# Nanobody edits against an Actinomycetota STAS domain

This site poses a problem of mixed chemistry. A binder must cover aliphatic side chains and a tryptophan, pair with exposed backbone, and accommodate charges of both signs. The target is a STAS domain-containing protein from Actinomycetota, possibly a single domain of it, and the binder is a nanobody. Structures and outcomes alike are computed, not measured.

Target sequence: MRSPEAPLPEPVVWALGPGLARADIPGLCDRLEILLDAVDGVVEFDVSAVHRPDAVTVDALARLHLAARRRGRRIQISGASPGLVALLSLIGLADVLPLR

Starting nanobody: QVQLQESGGGLVQPGGSLRLSCAASGDVSSILLLGWYRQSPGKQRELVATIDREGEAAHVYSVKGRFTISRENAKNAWYLQMNSLKPEDTGVYYCHALLRGGRQSWGQGTQVTVSS

Predicted structure:
């Protein structure tokens, strides 16, 4: 499919729904890995529907980041509320997880 | 084995809409991820949208908000609703399935032409 001389593919955007539970995170990571096998570009998680971010949200994003890194890939985040940006900054993820 | 058949392509004016369909047959339970790709003249085939077994969809930026991928479980069918079409959307659209074990299946493609 992809060649080194081809233009970089545009990011594919995955909207995260509200109400994410800690038990959902392994499945979310498995589905990200499947998506990364099918696409060449960056996967962007749109988190604008997450109105009350909490520790589960941060844990999910951290584990999604690590799942992509294990495959030599990257993710990015869009639509993060000021509260989520603050939580990510507090634990040091804002430095390594591109926020849009 | 999984066979994919696209339909719904055609000629449409800018701003118009089309709905593409992908019918799957064979071992459809093996499909992990179904996607729509497109190939514009002179370019490589590129992802447009995907939908997984849980119904979670992802779209590329250029179509986000205009295109919607969906599924109809009872019919083993998947759809790409394309609204607000632009000349840049012109190309051959392919249905794609990523299967258990890493195998892939492709449809034969359906032409979409957006022109005045």
């Amino acid at each position: 499919m992809r060649s080194p001389e081809a233009p970089l593919p545009e990011p594919v955007v995955w909207a995260l729904g509200p109400g994410l539970a800690r038990a959902d995170i392994p499945g979310l990571c498995d589905r990200l890995e499947i998506l990364l096998d099918a696409v060449d570009g960056v996967v962007e998680f749109d988190v604008s529907a997450v109105h009350r971010p909490d520790a589960v949200t941060v844990d999910a994003l951290a584990r999604l980041h690590l799942a992509a890194r294990r495959r030599g890939r990257r993710i990015q985040i869009s639509g993060a509320s000021p509260g989520l940006v603050a939580l990510l900054s507090l634990i040091g993820l804002a430095d390594v997880l591109p926020l849009r | 084995q999984v066979q994919l058949q696209e339909s719904g392509g055609g000629l449409v004016q800018p701003g118009g809409s089309l709905r593409l369909s992908c019918a799957a047959s064979g071992d459809v339970s093996s499909i992990l991820l179904l996607g729509w790709y497109r190939q514009s003249p002179g370019k490589q085939r590129e992802l447009v949208a995907t939908i997984d077994r849980e119904g979670e969809a992802a779209h590329v930026y250029s179509v986000k908000g205009r295109f919607t991928i969906s599924r109809e479980n009872a019919k083993n069918a998947w759809y790409l609703q394309m609204n607000s079409l632009k000349p840049e959307d012109t190309g051959v659209y392919y249905c794609h399935a990523l299967l258990r074990g890493g195998r892939q299946s492709w449809g034969q493609g359906t032409q979409v032409t957006v022109s005045s």

Numbering runs sequentially along each chain, without an antibody scheme. At the start, binder Leu33 and Thr50 rest on target Leu35, while binder Asp52 and Glu54 meet target Arg31 on the same helix. Binder residues 58–64 lie along target Glu10–Trp14. Each design modifies the incumbent, the best binder so far, and all edits are in the binder.

## Design 1: Ala58Gly

With Ala58Gly, predicted binding comes out far weaker than for the starting design. Ala58, in CDR2, lies against target Trp14, whereas the variant cannot be placed reliably. Losing the methyl group plausibly removes packing and loosens the backbone. The incumbent stays.

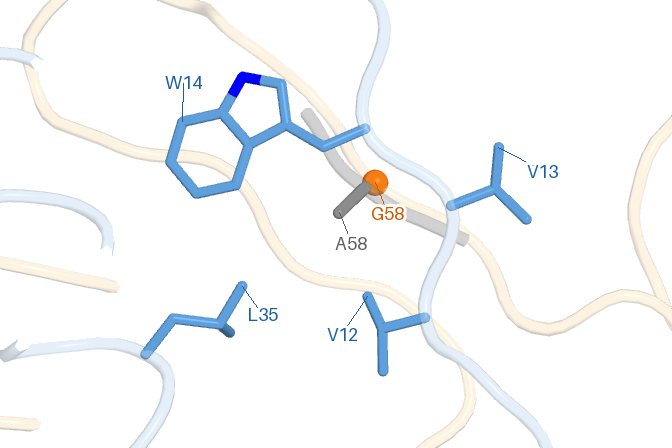
Ala58Gly near target Val12, Val13 and Trp14, with the old side chain in gray, the new in orange and target residues in blue. Throughout, dashed lines are the polar contacts of just the one model drawn; only those that persist from model to model count as bonds in the text.

## Design 2: Leu98Ser

According to the prediction, Leu98Ser makes the binder far better at holding the target. In CDR3, Leu98 only grazes target Ile34 and Asp37, and Ser98 only grazes target Ala38. Such faint contacts do not explain the gain, though a smaller, polar group may fit this edge more easily. Ser98 is carried forward.

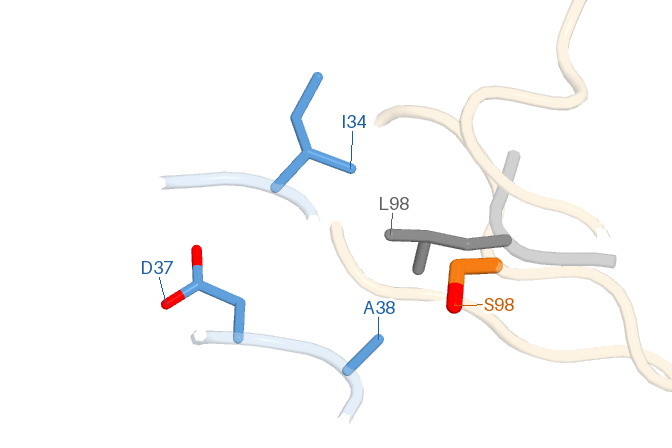
Leu98Ser near target Ile34, Asp37 and Ala38.

## Design 3: Leu32Tyr

The Leu32Tyr variant probably binds far worse than the incumbent. Leu32, in CDR1, makes a nonpolar contact with target Ile34, and with tyrosine no dependable binding mode emerges. The rigid ring may fit poorly against the helix. Leu32 is kept.

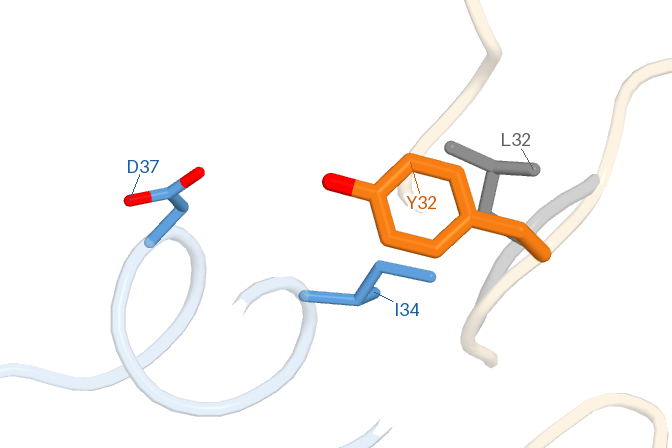
Leu32Tyr, laid onto the earlier design's pose, near target Ile34 and Asp37.

## Design 4: Leu32Ile

With Leu32Ile, the binder likely ranks far below the incumbent, which stays. Both isomers touch target Ile34, so the contacts do not account for the drop. Leucine's shape, rather than hydrophobicity alone, may be what matters.

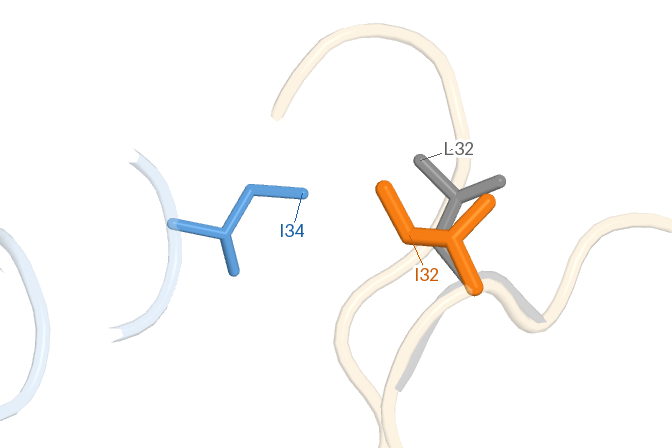
Leu32Ile near target Ile34, with the old binder laid onto the new pose.

## Design 5: Leu33Ser

With Leu33Ser, computed binding comes out far weaker than for the incumbent. Leu33, in CDR1, covers target Ile34 and Leu35, while the serine variant has no trustworthy placement. A short, polar side chain presumably cannot shield this greasy patch. Leu33 remains.

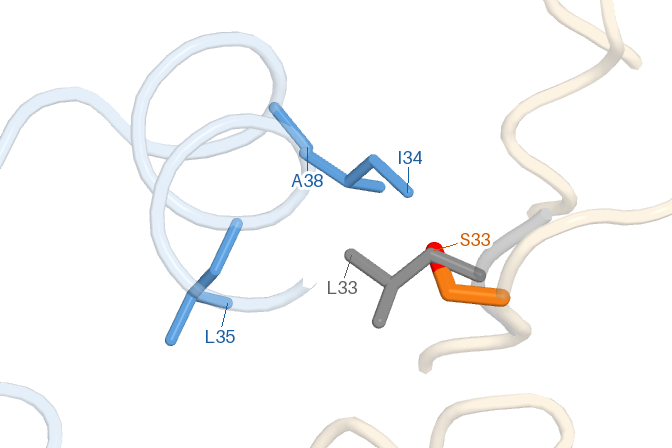
Leu33Ser, laid onto the earlier design's pose, near target Ile34, Leu35 and Ala38.

## Design 6: Glu54Asp/Ser98Val

The prediction has Glu54Asp/Ser98Val holding the target far worse. In the incumbent, CDR2's Glu54 leans on target Arg31 and Ser98 brushes target Ala38; the variant's position is uncertain. Either the shortened acid or the lost hydroxyl could be responsible, and neither edit is kept.

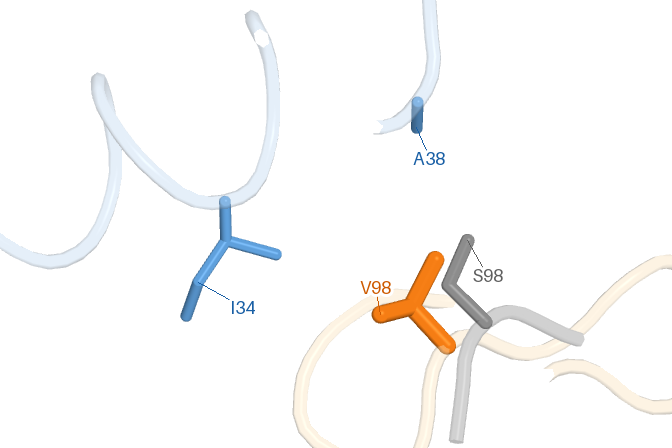
The Ser98Val edit near target Ile34 and Ala38.

## Design 7: Ser98Ile

The Ser98Ile variant probably binds far worse. Serine's light touch on target Ala38 gives way to an unreliable complex. Together with the leucine result, this suggests that bulky hydrophobes suit position 98 poorly. The incumbent stands.

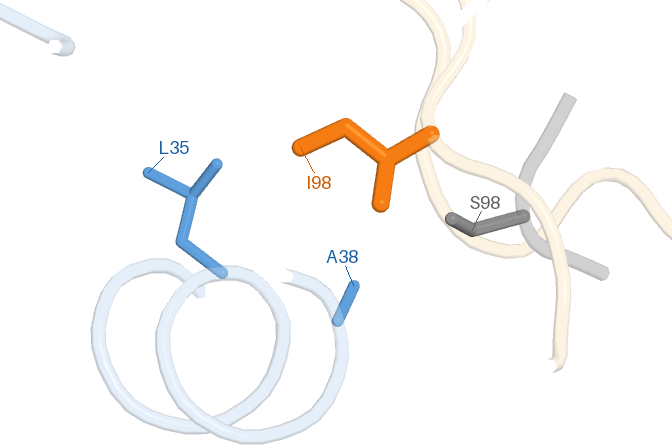
Ser98Ile near target Leu35 and Ala38.

## Design 8: Leu99Ile

With Leu99Ile, the binder likely ranks alongside the incumbent. Neither side chain at this CDR3 position touches the target consistently, which may explain the tolerance, although binder Leu32 loses contact with target Ile34. The edit is not adopted.

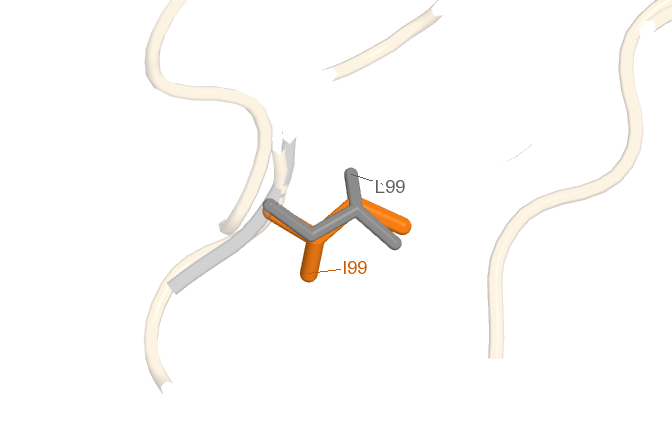
Leu99Ile, with no target residue close enough to be drawn.

## Design 9: Asp52Ser/Ala58Ser

With Asp52Ser/Ala58Ser, modelled binding comes out stronger than for the incumbent. In CDR2, Asp52 packs and forms a salt bridge with target Arg31, which Ser52 merely skims. Binder Glu54 gains a salt bridge to that arginine, and binder Glu56 moves into contact with it. Ser58, like alanine, sits against target Trp14. Neighbouring acids appear to take over the charge pairing, but neither edit can be credited alone. Both are carried forward.

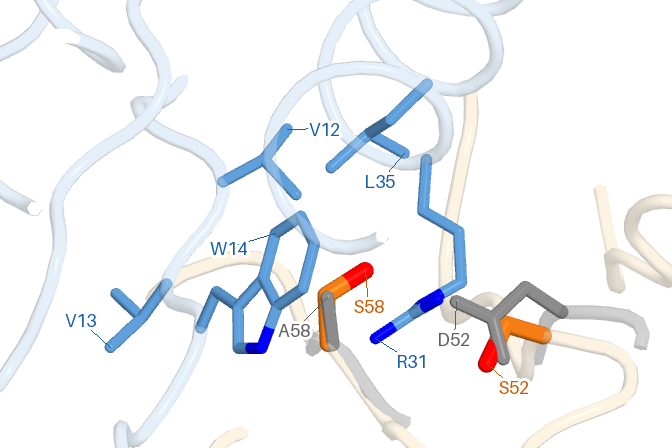
Asp52Ser/Ala58Ser near target Val13, Trp14, Arg31 and Leu35.

## Design 10: Leu33Val

According to the prediction, Leu33Val makes the binder worse at holding the target. Leucine spans target Ile34 and Leu35, but valine only just reaches Ile34. As with serine, the shorter side chain seems to leave the patch poorly covered. Leu33 is retained.

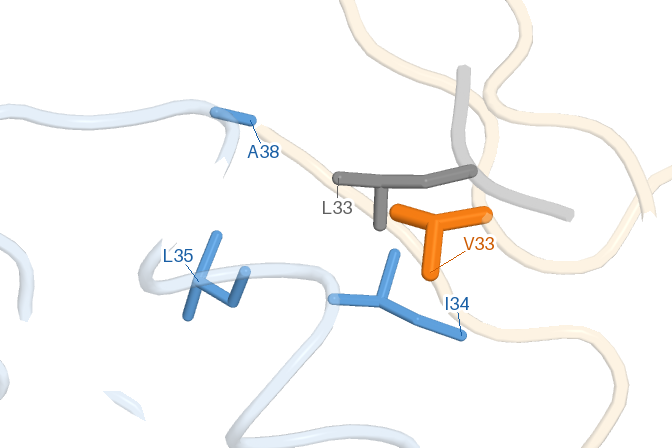
Leu33Val near target Ile34, Leu35 and Ala38.

## Design 11: Glu56Ser/Ser58Arg

The Glu56Ser/Ser58Arg variant probably binds far worse. In the incumbent, CDR2's Glu56 contacts target Trp14 and Arg31, forming a salt bridge with the latter, and Ser58 also adjoins Trp14. The variant yields no convincing arrangement. Lost charge pairing and crowding by arginine are both plausible, but cannot be separated. The incumbent stays.

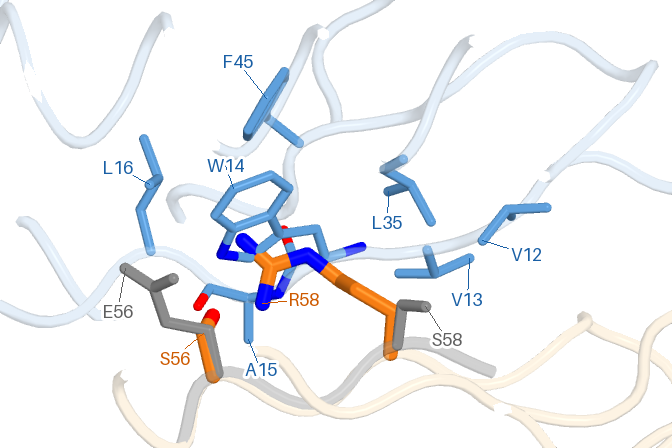
Glu56Ser/Ser58Arg, laid onto the earlier design's pose, near target Val12, Trp14 and Leu35.

## Design 12: Leu32Tyr

With Leu32Tyr, now on the Ser52/Ser58 background, the binder likely ranks far below the incumbent. Tyrosine keeps leucine's contact with target Ile34, and the backbone of binder Tyr61 gains a hydrogen bond to target Glu10. These contacts leave the loss unexplained. Leu32 is again kept.

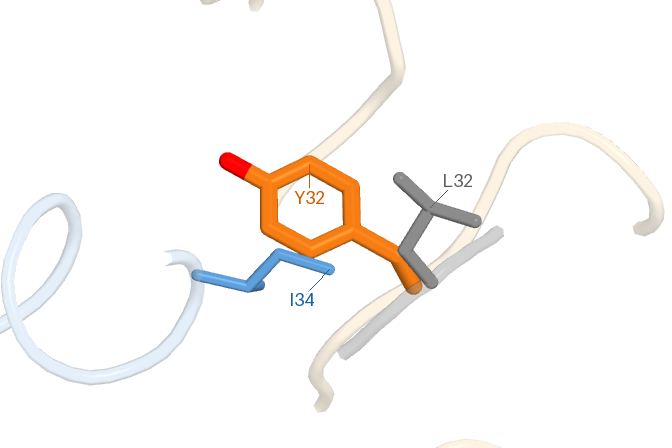
Leu32Tyr beside target Ile34.

## Design 13: Ser52Glu

With Ser52Glu, expected binding comes out far weaker than for the incumbent. Serine lightly touches target Arg31, and the glutamate variant cannot be positioned with confidence. Although opposite in charge to the arginine, a long acid may crowd or repel binder Glu54 and Glu56. The edit is dropped.

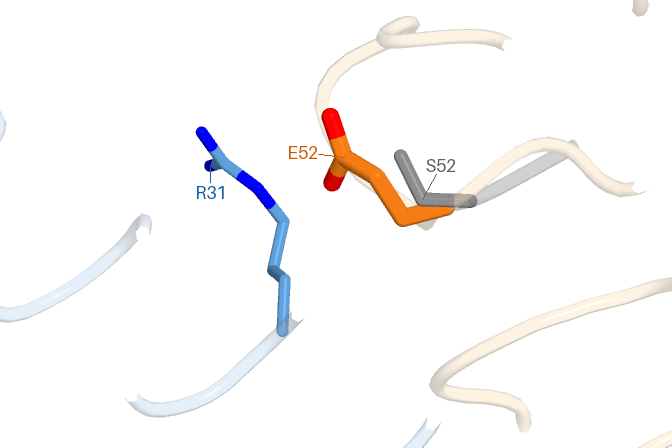
Ser52Glu beside target Arg31.

## Design 14: Ser98Thr

The prediction leaves Ser98Thr no better or worse at holding the target. Threonine brushes target Ile34 as well as the Ala38 that serine reaches. A small hydroxyl-bearing residue appears sufficient here, even with branching. Ser98 stays.

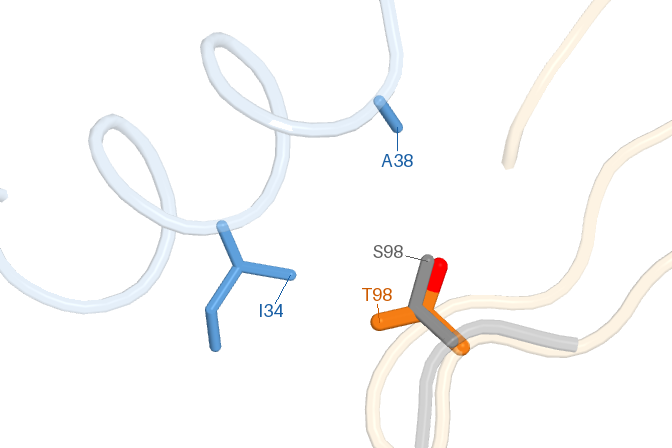
Ser98Thr near target Ile34 and Ala38.

## Design 15: Ser58Asn

The Ser58Asn variant probably binds far worse. Asparagine adds target Val12 to serine's contact with Trp14, and the Tyr61 backbone hydrogen bond to target Glu10 appears. Extra contact need not help: the larger amide may be costly to bury between nonpolar side chains. Ser58 remains.

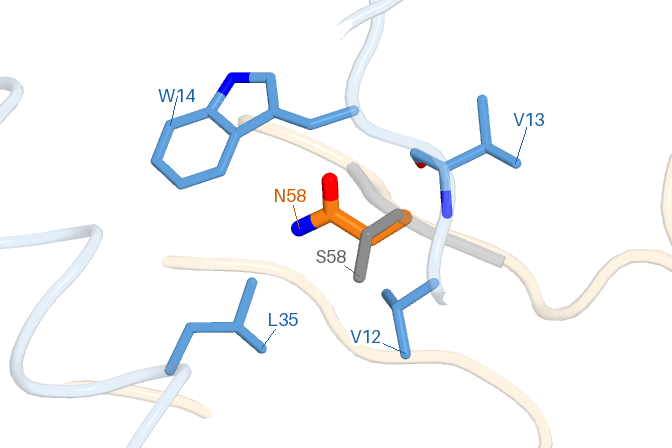
Ser58Asn near target Val12, Val13 and Trp14.

## Design 16: Glu56Trp

With Glu56Trp, the binder likely ranks below the incumbent. Tryptophan still meets target Trp14 and reaches Leu16, Leu20 and Leu28, but gives up the packing and salt bridge with Arg31. Binder Ser52 closes on target Arg31, and binder Tyr61 gains contacts with target Glu10 and Pro11. Meanwhile binder Leu33, Tyr37 and Leu47 lose their respective contacts with target Leu35, Ala38 and Val12. The large ring seems to shift the binder at a net cost, and Glu56 is kept.

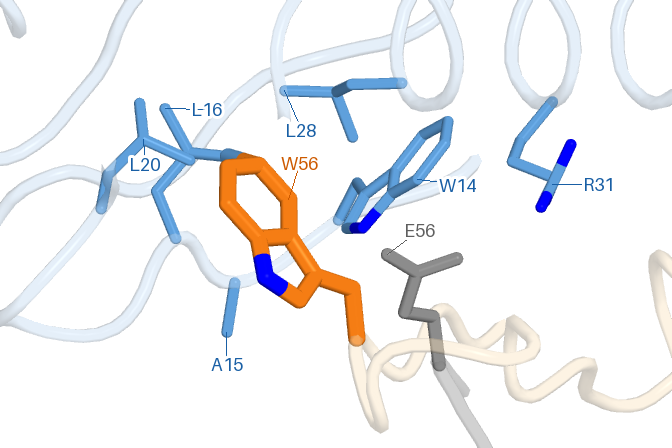
Glu56Trp near target Trp14, Leu16, Leu20, Leu28 and Arg31.

## Design 17: Ser52Asn

With Ser52Asn, predicted binding comes out stronger than for the incumbent. Asparagine lightly touches target Trp14 as well as the Arg31 that serine skims. The Tyr61 backbone bonds to target Glu10, while binder Glu54 loses its salt bridge to Arg31. A neutral amide may fill this space without adding a competing charge, though the contacts do not settle the cause. Asn52 is carried forward.

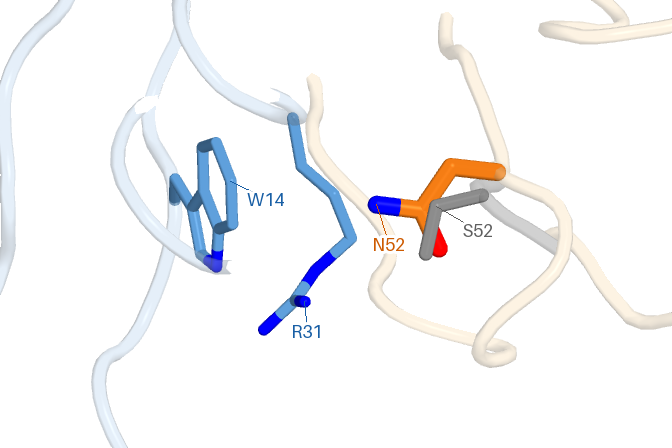
Ser52Asn near target Trp14 and Arg31.

## The resulting nanobody

The best design overall is design 17, which differs from the start by Asp52Asn/Ala58Ser/Leu98Ser. It is predicted to bind far better than the starting nanobody, with a confidently modelled interface.

Final sequence: QVQLQESGGGLVQPGGSLRLSCAASGDVSSILLLGWYRQSPGKQRELVATINREGEASHVYSVKGRFTISRENAKNAWYLQMNSLKPEDTGVYYCHASLRGGRQSWGQGTQVTVSS

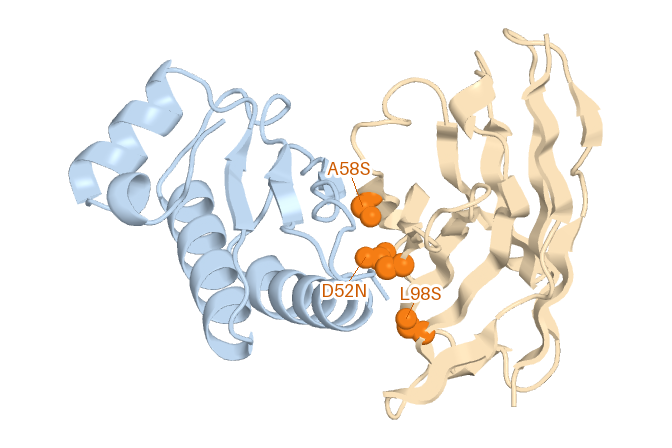
The whole final complex, with the target in pale blue, the binder in pale orange and side chains that differ from the start as orange spheres.

## What this target wants from a binder

Against the target helix, the predictions favor leucines at binder positions 32 and 33, covering target Ile34 and Leu35. Around target Arg31 and Trp14, they favor Glu56 for the salt bridge, a neutral asparagine at 52, and a small residue, serine or alanine, at 58. Peripheral position 98 does best with serine or threonine.

Other modelled contacts are never tested by an edit. Binder Tyr37 bonds to the backbone of target Ala38, Leu47 meets target Val12 and Val39, and Thr50 rests on target Leu35. Binder His59 pairs backbones with target Val13, Tyr61 bonds to target Glu10 and Glu44, and Ser62 also bonds to Glu10.

The predictions argue against tyrosine or isoleucine at 32, shorter side chains at 33, glutamate at 52, tryptophan at 56, glycine or asparagine at 58, and bulky hydrophobes at 98. Overall, they favor side chains of fitting size and polarity over simply adding contact.